The target is an actinomycete protein containing a mycothiol-dependent maleylpyruvate isomerase metal-binding domain, and the sequence used may cover only part of the protein. Its site is formed mostly by loops that present a mixture of aromatic and charged side chains.

Target sequence: MTISWPDLVTSAAADGVSVLAKGADQDWSRDAGDLDWTCRQTLDHMALGVVGYAGLLIAQPADRYIALFASLDGQAPIPACLEGIRISATILASAVREAVPEVRAWHPYGHSDGPGFAAMGTLEILVHSRDIALTLGIDWTPPDDLCAPVVERLFPDAPAGHDPARTLLWCTGRVALPGLGRRKEWQWHGDVR

Starting design, an 89-residue minibinder: DVLEKVVNGFKPGKYKKELLKLARKTKRLLKRIGHKPKKDRPKDKKKLKKVAEKTIKVAEEAYENGAVSESTLEKAISVSLFYVYPERQ

Computed backbone of the complex, before any changes:
């Protein structure tokens, strides 16, 4: 593996934004995939989550999760909101780059480090970009080389023998695998191993 | 399961007993939401929000009465909010 954790985050954002830009003129008030969120709400959640992870790495709380109130402008054109994703990813990548190996911040799914929050941010970008892309009619699967590090870091019990992207989508409850139905309940594992 | 782990850090007594009941209800609601088709989820999500609000209230009362540390209170609040939101209005 040659992609650094900061570069993984920004590469995910570049790919997600590029794909979603193809549908920027469509109706983003439709729900993203099988989510209860519209495409616009899902994009907002991506930005908030990614910035939130940066905030956790910088503030390093021992016993609380960040509740942020910032969001994408609800009236901004979709291209401007997509730039917000690039900005959010840049902020997280910067925090990941500065995080020494001993950094820990509390998250409900594990006390995690720079790589852990980078993987979480990459997951949010890739998986939710696919949720939106499905509704927009864009045939896109997240790149295997971006998904593989996320699966390895966050899903130690992931099934072997499948493409990394399909594995990540299974781990997050989006698709079935041969002989394994679609997950109904899932979480990642952020603790450092 | 995360909320139950946090509640185990509360002092034994009435607050911990009530919080464990709320944590188990939270777990049941999360499981139901995960197994329901999209159109049926809003009712259970509304219930989950109410359970989370009650959990926070009881946890704060426990803190006011010396039954939990500030650190464990903050974890309980954080987990409860984590389950419920979209973060925007």
């Amino acid at each position: 593996m040659t992609i650094s954790w900061p570069d993984l985050v920004t590469s995910a954002a570049a790919d997600g934004v590029s794909v979603l830009a193809k549908g920027a003129d469509q109706d983003w008030s439709r729900d993203a995939g099988d989510l209860d969120w519209t495409c616009r709400q899902t994009l907002d959640h991506m930005a908030l989550g990614v910035v939130g992870y940066a905030g956790l790495l910088i503030a390093q709380p021992a016993d609380r999760y960040i509740a942020l109130f910032a969001s994408l402008d609800g009236q901004a054109p979709i291209p401007a909101c997509l730039e917000g994703i690039r900005i959010s990813a840049t902020i997280l990548a910067s925090a990941v780059r500065e995080a020494v190996p001993e950094v820990r911040a509390w998250h409900p799914y594990g006390h995690s480090d720079g790589p852990g929050f980078a993987a979480m941010g990459t997951l949010e970008i890739l998986v939710h970009s696919r949720d939106i892309a499905l509704t927009l009619g864009i045939d896109w699967t997240p790149p295997d080389d971006l998904c593989a590090p996320v699966v390895e870091r966050l899903f130690p019990d992931a099934p072997a023998g499948h493409d990394p992207a399909r594995t990540l989508l299974w781990c997050t409850g989006r698709v079935a695998l041969p002989g394994l139905g679609r997950r109904k309940e899932w979480q990642w594992h952020g603790d450092v191993r | 399961d995360v909320l139950e782990k946090v509640v185990n850090g509360f002092k034994p007594g009435k607050y911990k007993k009530e919080l464990l009941k709320l944590a188990r209800k939270t777990k049941r609601l999360l499981k139901r939401i995960g197994h329901k088709p999209k159109k049926d989820r809003p009712k259970d999500k509304k219930k989950l929000k109410k359970v989370a609000e009650k959990t926070i209230k009881v946890a704060e009362e426990a803190y006011e009465n010396g039954a939990v540390s500030e650190s464990t209170l903050e974890k309980a609040i954080s987990v409860s909010l984590f389950y419920v939101y979209p973060e925007r209005q």

All structures here are computed, and the effect of each change is inferred from those predictions rather than measured. Each design is made from, and compared with, the best one so far, called the incumbent.

Initially, binder helix 4 lies against target residues Asp63 to Tyr65 and Trp106 to Tyr109. Helix 3 forms salt bridges with target Asp31, Asp34 and Asp36, while helix 2 meets target Lys184 and Glu185.

The first design combines K45N, K75I, V79I and E87L. Binder Lys45 pairs with target Asp36, Lys75 and Val79 rest on target Trp106, and Glu87, in the tail after helix 4, grazes target His45 and Leu48. Predicted affinity is far lower, and no reliable binding arrangement emerges. Losing the salt bridge may contribute, but the changes cannot be separated.

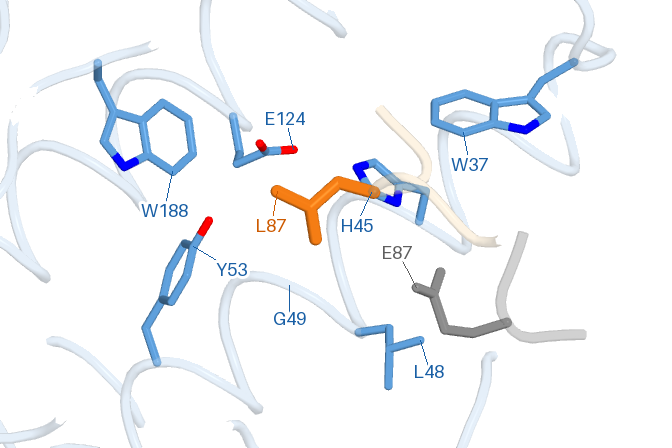
E87L is overlaid on the incumbent's pose near target His45, Leu48 and Glu124, with the old side chain gray, the new one orange and target residues blue. Only one of the repeated predictions is pictured each time, with dashes for its possible hydrogen bonds; the text goes by what most predictions agree on, which may be fewer bonds.

The next design carries K45I, E74D, F82R and Y83W. Besides the Lys45 salt bridge, this involves helix 4, where Glu74 meets target Arg64, Phe82 nestles among target Tyr65, His107, Pro108 and Tyr109, and Tyr83 brushes that same Tyr109. The result is much lower predicted affinity, with the binder's placement uncertain. A charged arginine in the ring-lined seat of Phe82 is one plausible cause.

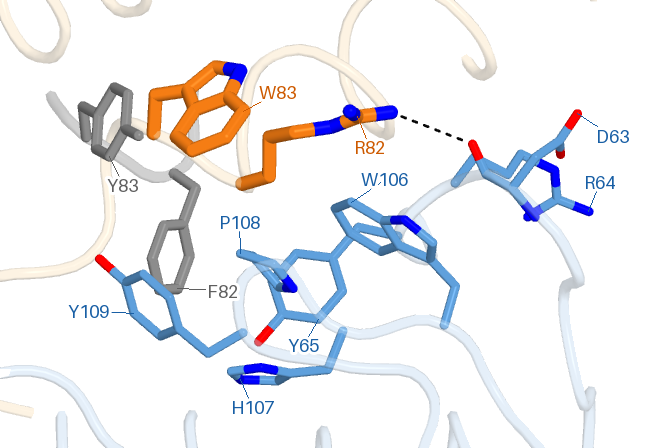
F82R and Y83W are shown with target Tyr65 and Trp106 to Tyr109.

R88E alone reverses the charge of a tail residue that has no consistent target partner. Predicted affinity falls steeply, and the complex is no longer well defined. The starting contacts do not explain this, although repulsion from nearby target Glu124 is possible.

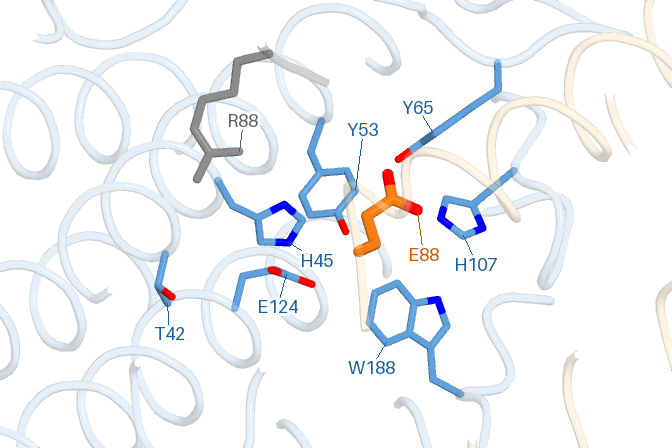
R88E is overlaid on the incumbent's pose near target Tyr53, Glu124 and Trp188.

P86F and R88P together replace that same arginine and binder Pro86, which lightly touches target Trp37 from the end of helix 4. Predicted affinity is higher, and this design becomes the incumbent. The binder shifts, setting Phe86 against target Tyr65 and Phe69, and Pro88 against target Trp186 and Trp188. Binder Tyr85 also reaches Phe69, and binder His35 and Glu87 gain hydrogen bonds to target Glu185 and Tyr109, respectively, while binder Arg41 loses its salt bridge to target Asp36. Covering more aromatic surface probably outweighs that loss, though neither change can be credited alone here.

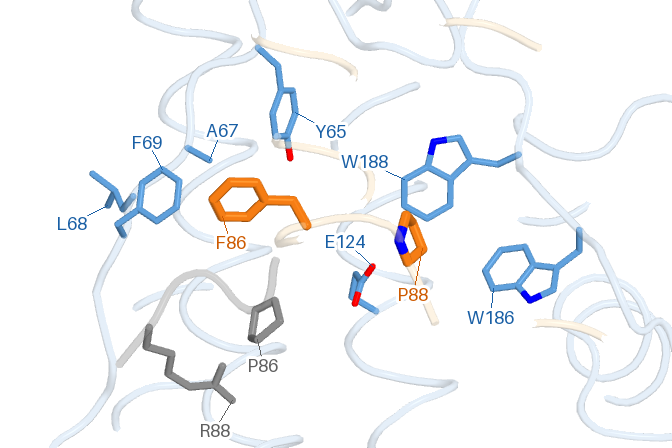
P86F and R88P appear with target Tyr65, Phe69, Trp186 and Trp188, with the earlier binder overlaid on the new pose.

Onto this background go V2M, G34E, H35W and F82I. Binder Val2 and Gly34 skim target Pro108 and Lys184, respectively, His35 hydrogen-bonds to target Glu185, and Phe82 keeps its seat. This design has far lower predicted affinity and no dependable pose. Isoleucine may fill the seat poorly, and the new glutamate could repel Glu185.

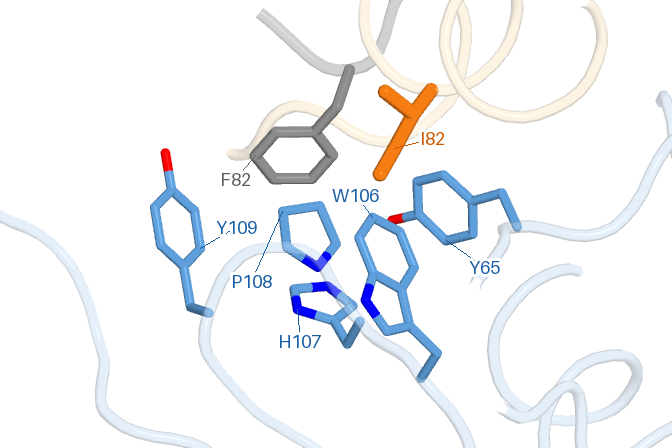
F82I is shown among target Tyr65, His107, Pro108 and Tyr109.

Another design introduces K75N, S78A, Y83L and E87Q. Binder Lys75 lies along target Asp63 and Trp106, Ser78 hydrogen-bonds to the backbone of target Tyr65, and Tyr83 and Glu87 touch target Tyr109, the former only faintly. Predicted affinity is much lower, and the binder cannot be placed with confidence. Alanine lacks the serine hydroxyl and asparagine lacks lysine's long hydrocarbon stem, so either could loosen helix 4.

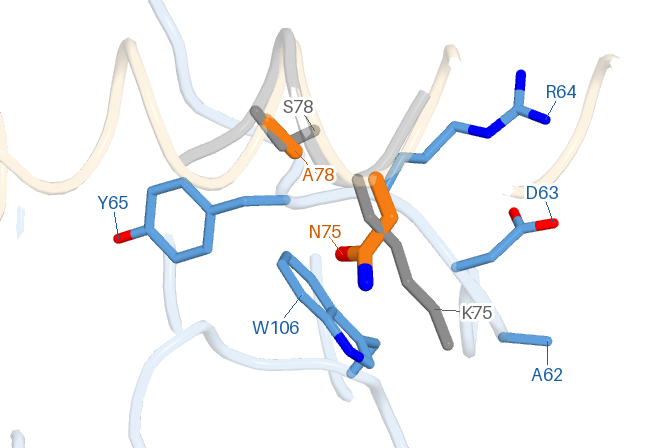
K75N and S78A are overlaid on the incumbent's pose beside target Asp63, Tyr65 and Trp106.

V2W enlarges a helix 1 residue that only just reaches target Pro108. A large drop in predicted affinity follows, leaving the pose unresolved. This edge of the interface may lack room for an indole, or the change may disturb the binder's own fold.

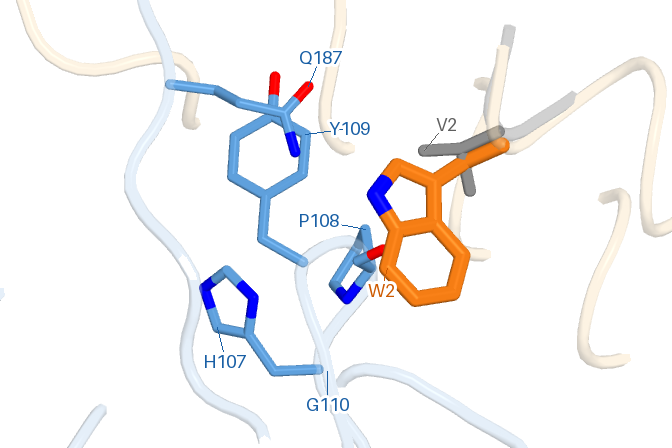
V2W is overlaid on the incumbent's pose near target Pro108 and Tyr109.

S71Y replaces a helix 4 serine that hydrogen-bonds to target Asp63. Predicted affinity is far lower, without a trustworthy model of the complex. Tyrosine retains a hydroxyl but holds it much farther from the backbone, probably too far to preserve the bond.

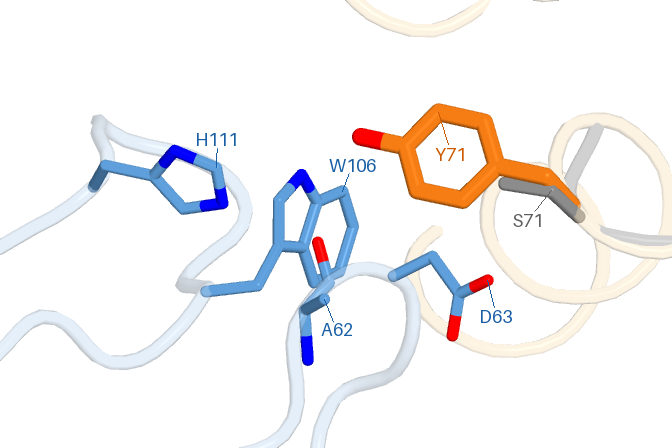
S71Y is overlaid on the incumbent's pose near target Ala62, Asp63 and Trp106.

H35K, P42A, V79N and F86Y are applied together. The original residues contact, in order, target Lys184 and Glu185, Asp36 (marginally), Trp106, and Tyr65 and Phe69. The combination gives much lower predicted affinity and an uncertain placement. Possible causes include a lysine facing target Lys184 and a polar amide replacing valine against target Trp106.

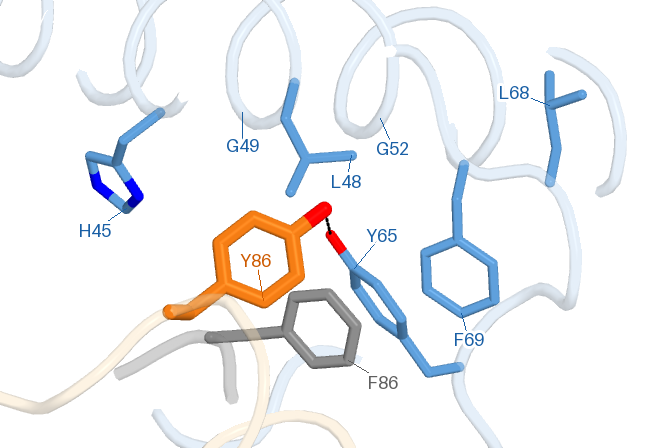
F86Y is shown with target Leu48, Tyr65 and Phe69.

The following design has G34D, F82V, Y85F and Q89V. Binder Gly34 borders target Lys184, Phe82 occupies its seat, and Tyr85 leans on target Phe69. Binder Gln89 lies against target Trp37 and bonds through its backbone to target Arg174. Predicted affinity is far below the incumbent's, and new contacts cannot be assigned. Removing the Phe82 ring is again a suspect, though not an isolated one.

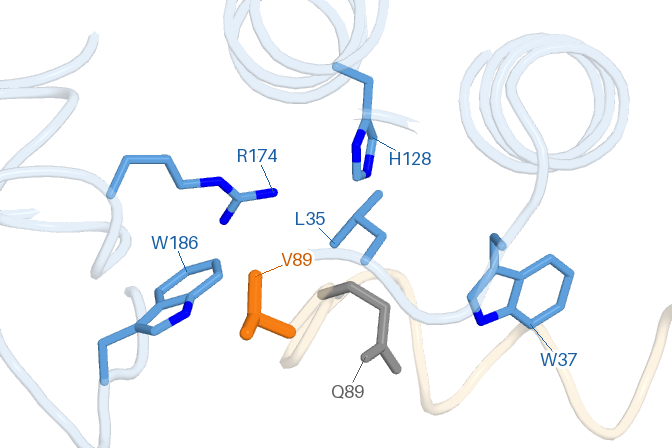
Q89V is shown with target Leu35, Trp37 and Arg174.

E74V alters a helix 4 glutamate now in only glancing contact with target Arg64. Predicted affinity is much lower. The valine does lie against Arg64, so the contacts offer no clear explanation, but a polar side chain may better suit this charged neighborhood.

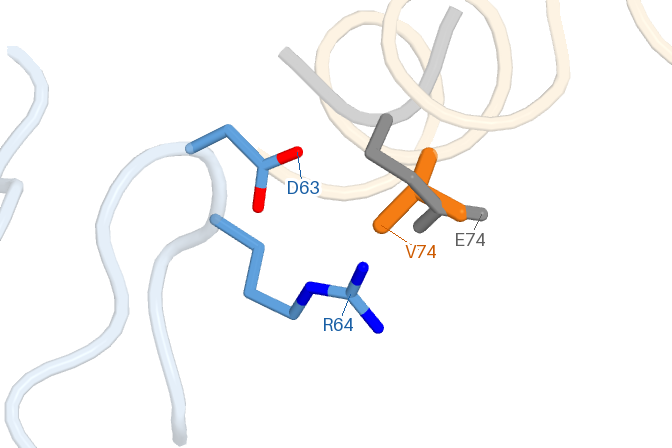
E74V is shown beside target Asp63 and Arg64.

H35Y, K75W, F82I and F86I all affect established contacts: His35 with target Glu185, Lys75 with target Asp63 and Trp106, and both phenylalanines with target Tyr65 and its neighbors. Predicted affinity drops sharply, and no convincing pose remains. The branched isoleucines may fit the target's rings poorly, although the bulkier residues at 35 and 75 could equally be responsible.

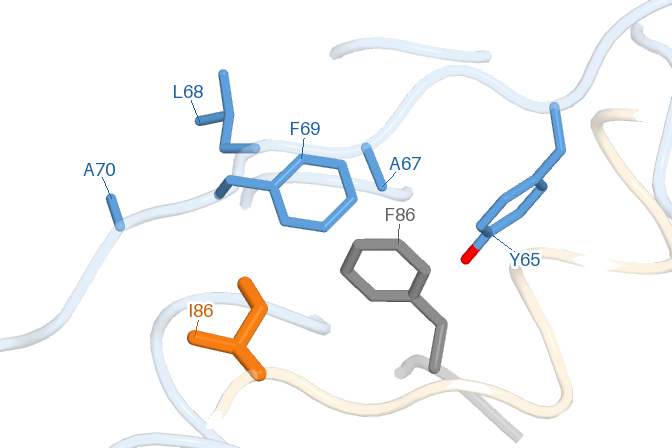
F86I is overlaid on the incumbent's pose near target Tyr65, Leu68 and Phe69.

A further design brings R41Y, Y83R, F86W and Q89W. Binder Arg41 bonds to the backbone of target Asp34, Tyr83 grazes target Tyr109, Phe86 meets target Tyr65 and Phe69, and Gln89 meets target Trp37. Here predicted affinity is far lower. Binder Trp86 additionally reaches target Gly49 and Ile66, and positions 83 and 89 keep their partners, but Tyr41 has no stable contact and His35 loses its hold on target Glu185. The added bulk apparently does not offset the losses along helices 2 and 3.

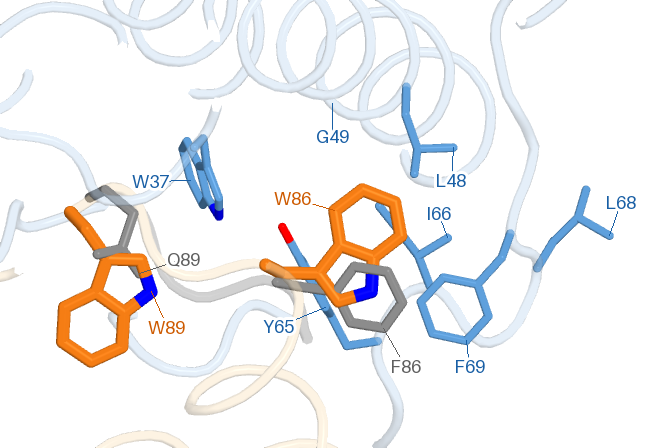
F86W and Q89W are shown with target Trp37, Gly49, Tyr65, Ile66 and Phe69.

G34K adds a side chain where helix 2 passes close to target Lys184. Predicted affinity rises, and the change is carried forward. Binder Lys34 rests against target Glu185. No salt bridge is modelled, but complementary charge and lysine's greater helix propensity may both help. The acidic replacements at 34 are consistent with this, although both came with other changes.

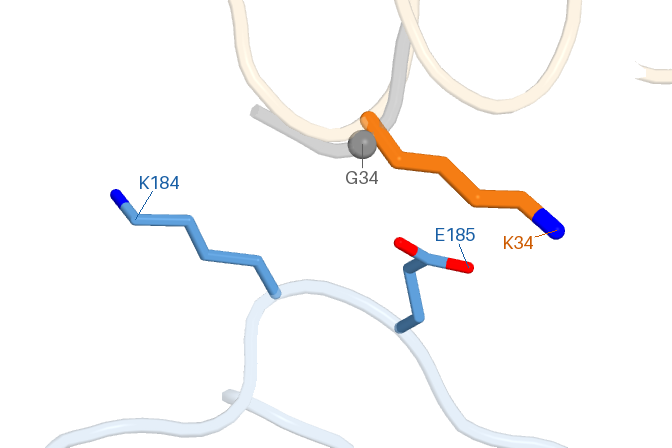
G34K is shown beside target Lys184 and Glu185.

P42I, K45R, E74N and F86Q are then combined. Binder Pro42 skims target Asp36, with which Lys45 forms a salt bridge, while Glu74 brushes target Asp63 and Arg64, and Phe86 contacts target Leu48, Tyr65 and Phe69. Higher predicted affinity makes this the new incumbent. Binder Ile42 has no lasting contact, Arg45 adds packing to the salt bridge, and Asn74 settles against target Asp63 and Arg64. Binder Gln86 still meets target Tyr65 and Phe69, and now hydrogen-bonds to the target backbone at Ile66 and Leu68. Elsewhere in the binder, Arg41 regains its salt bridge and Gln89 engages target Leu35 and Asp36. The added polar interactions may explain the gain, but it belongs to the set as a whole.

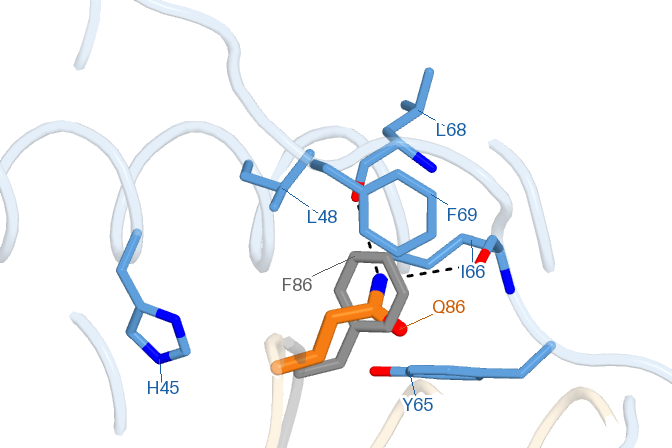
F86Q is shown with target Tyr65, Ile66, Leu68 and Phe69.

P88R restores the starting arginine where proline lies on target Trp186 and Trp188. Predicted affinity is lower, so proline stays. Binder Arg88 still touches both tryptophans, and adds a salt bridge to target Glu124 and a hydrogen bond to target Tyr53. However, binder Gln86 loses its bond to target Ile66 and its contact with Phe69, and binder Glu87 no longer lies against target Tyr109. Proline's rigidity probably positions its neighbors, which seems to matter more than arginine's extra interactions.

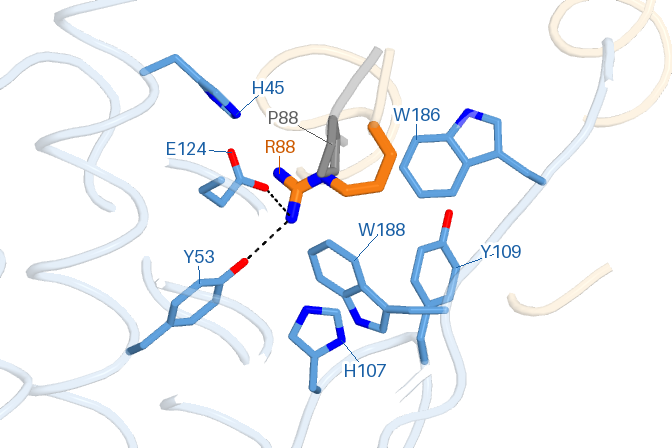
P88R is shown with target Tyr53, Glu124, Trp186 and Trp188.

The best design overall carries G34K, P42I, K45R, E74N, P86Q and R88P relative to the start. Its predicted affinity is far higher, and its interface is modelled with confidence.

Final sequence: DVLEKVVNGFKPGKYKKELLKLARKTKRLLKRIKHKPKKDRIKDRKKLKKVAEKTIKVAEEAYENGAVSESTLNKAISVSLFYVYQEPQ

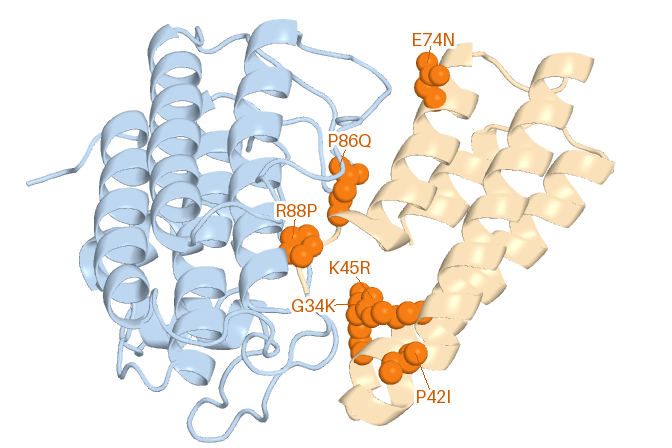
The final complex shows the target in pale blue and the binder in pale orange, with side chains that differ from the start as orange spheres.

For this target, the predictions favor a binder whose helix 4 places Phe82 among target Tyr65 and His107 to Tyr109, lays Lys75 and Val79 against target Trp106, and offers small hydrogen-bonding side chains at 71 and 78. Except at 71, that evidence comes from contacts and grouped changes. Further along, they favor a rigid Pro88 on target Trp186 and Trp188, accompanied in the best design by glutamines at 86 and 89 that combine packing with hydrogen bonds to the target backbone. Around this center, the preferred binder has basic residues at 38, 41 and 45 facing the target's aspartates, Lys34 and His35 beside target Glu185, and a polar residue at 74. The predictions disfavor large aromatics at binder positions 2 and 71, valine at 74, glutamate at 88 and, less certainly, any replacement of Phe82. They also weigh against new contacts gained by displacing neighboring ones.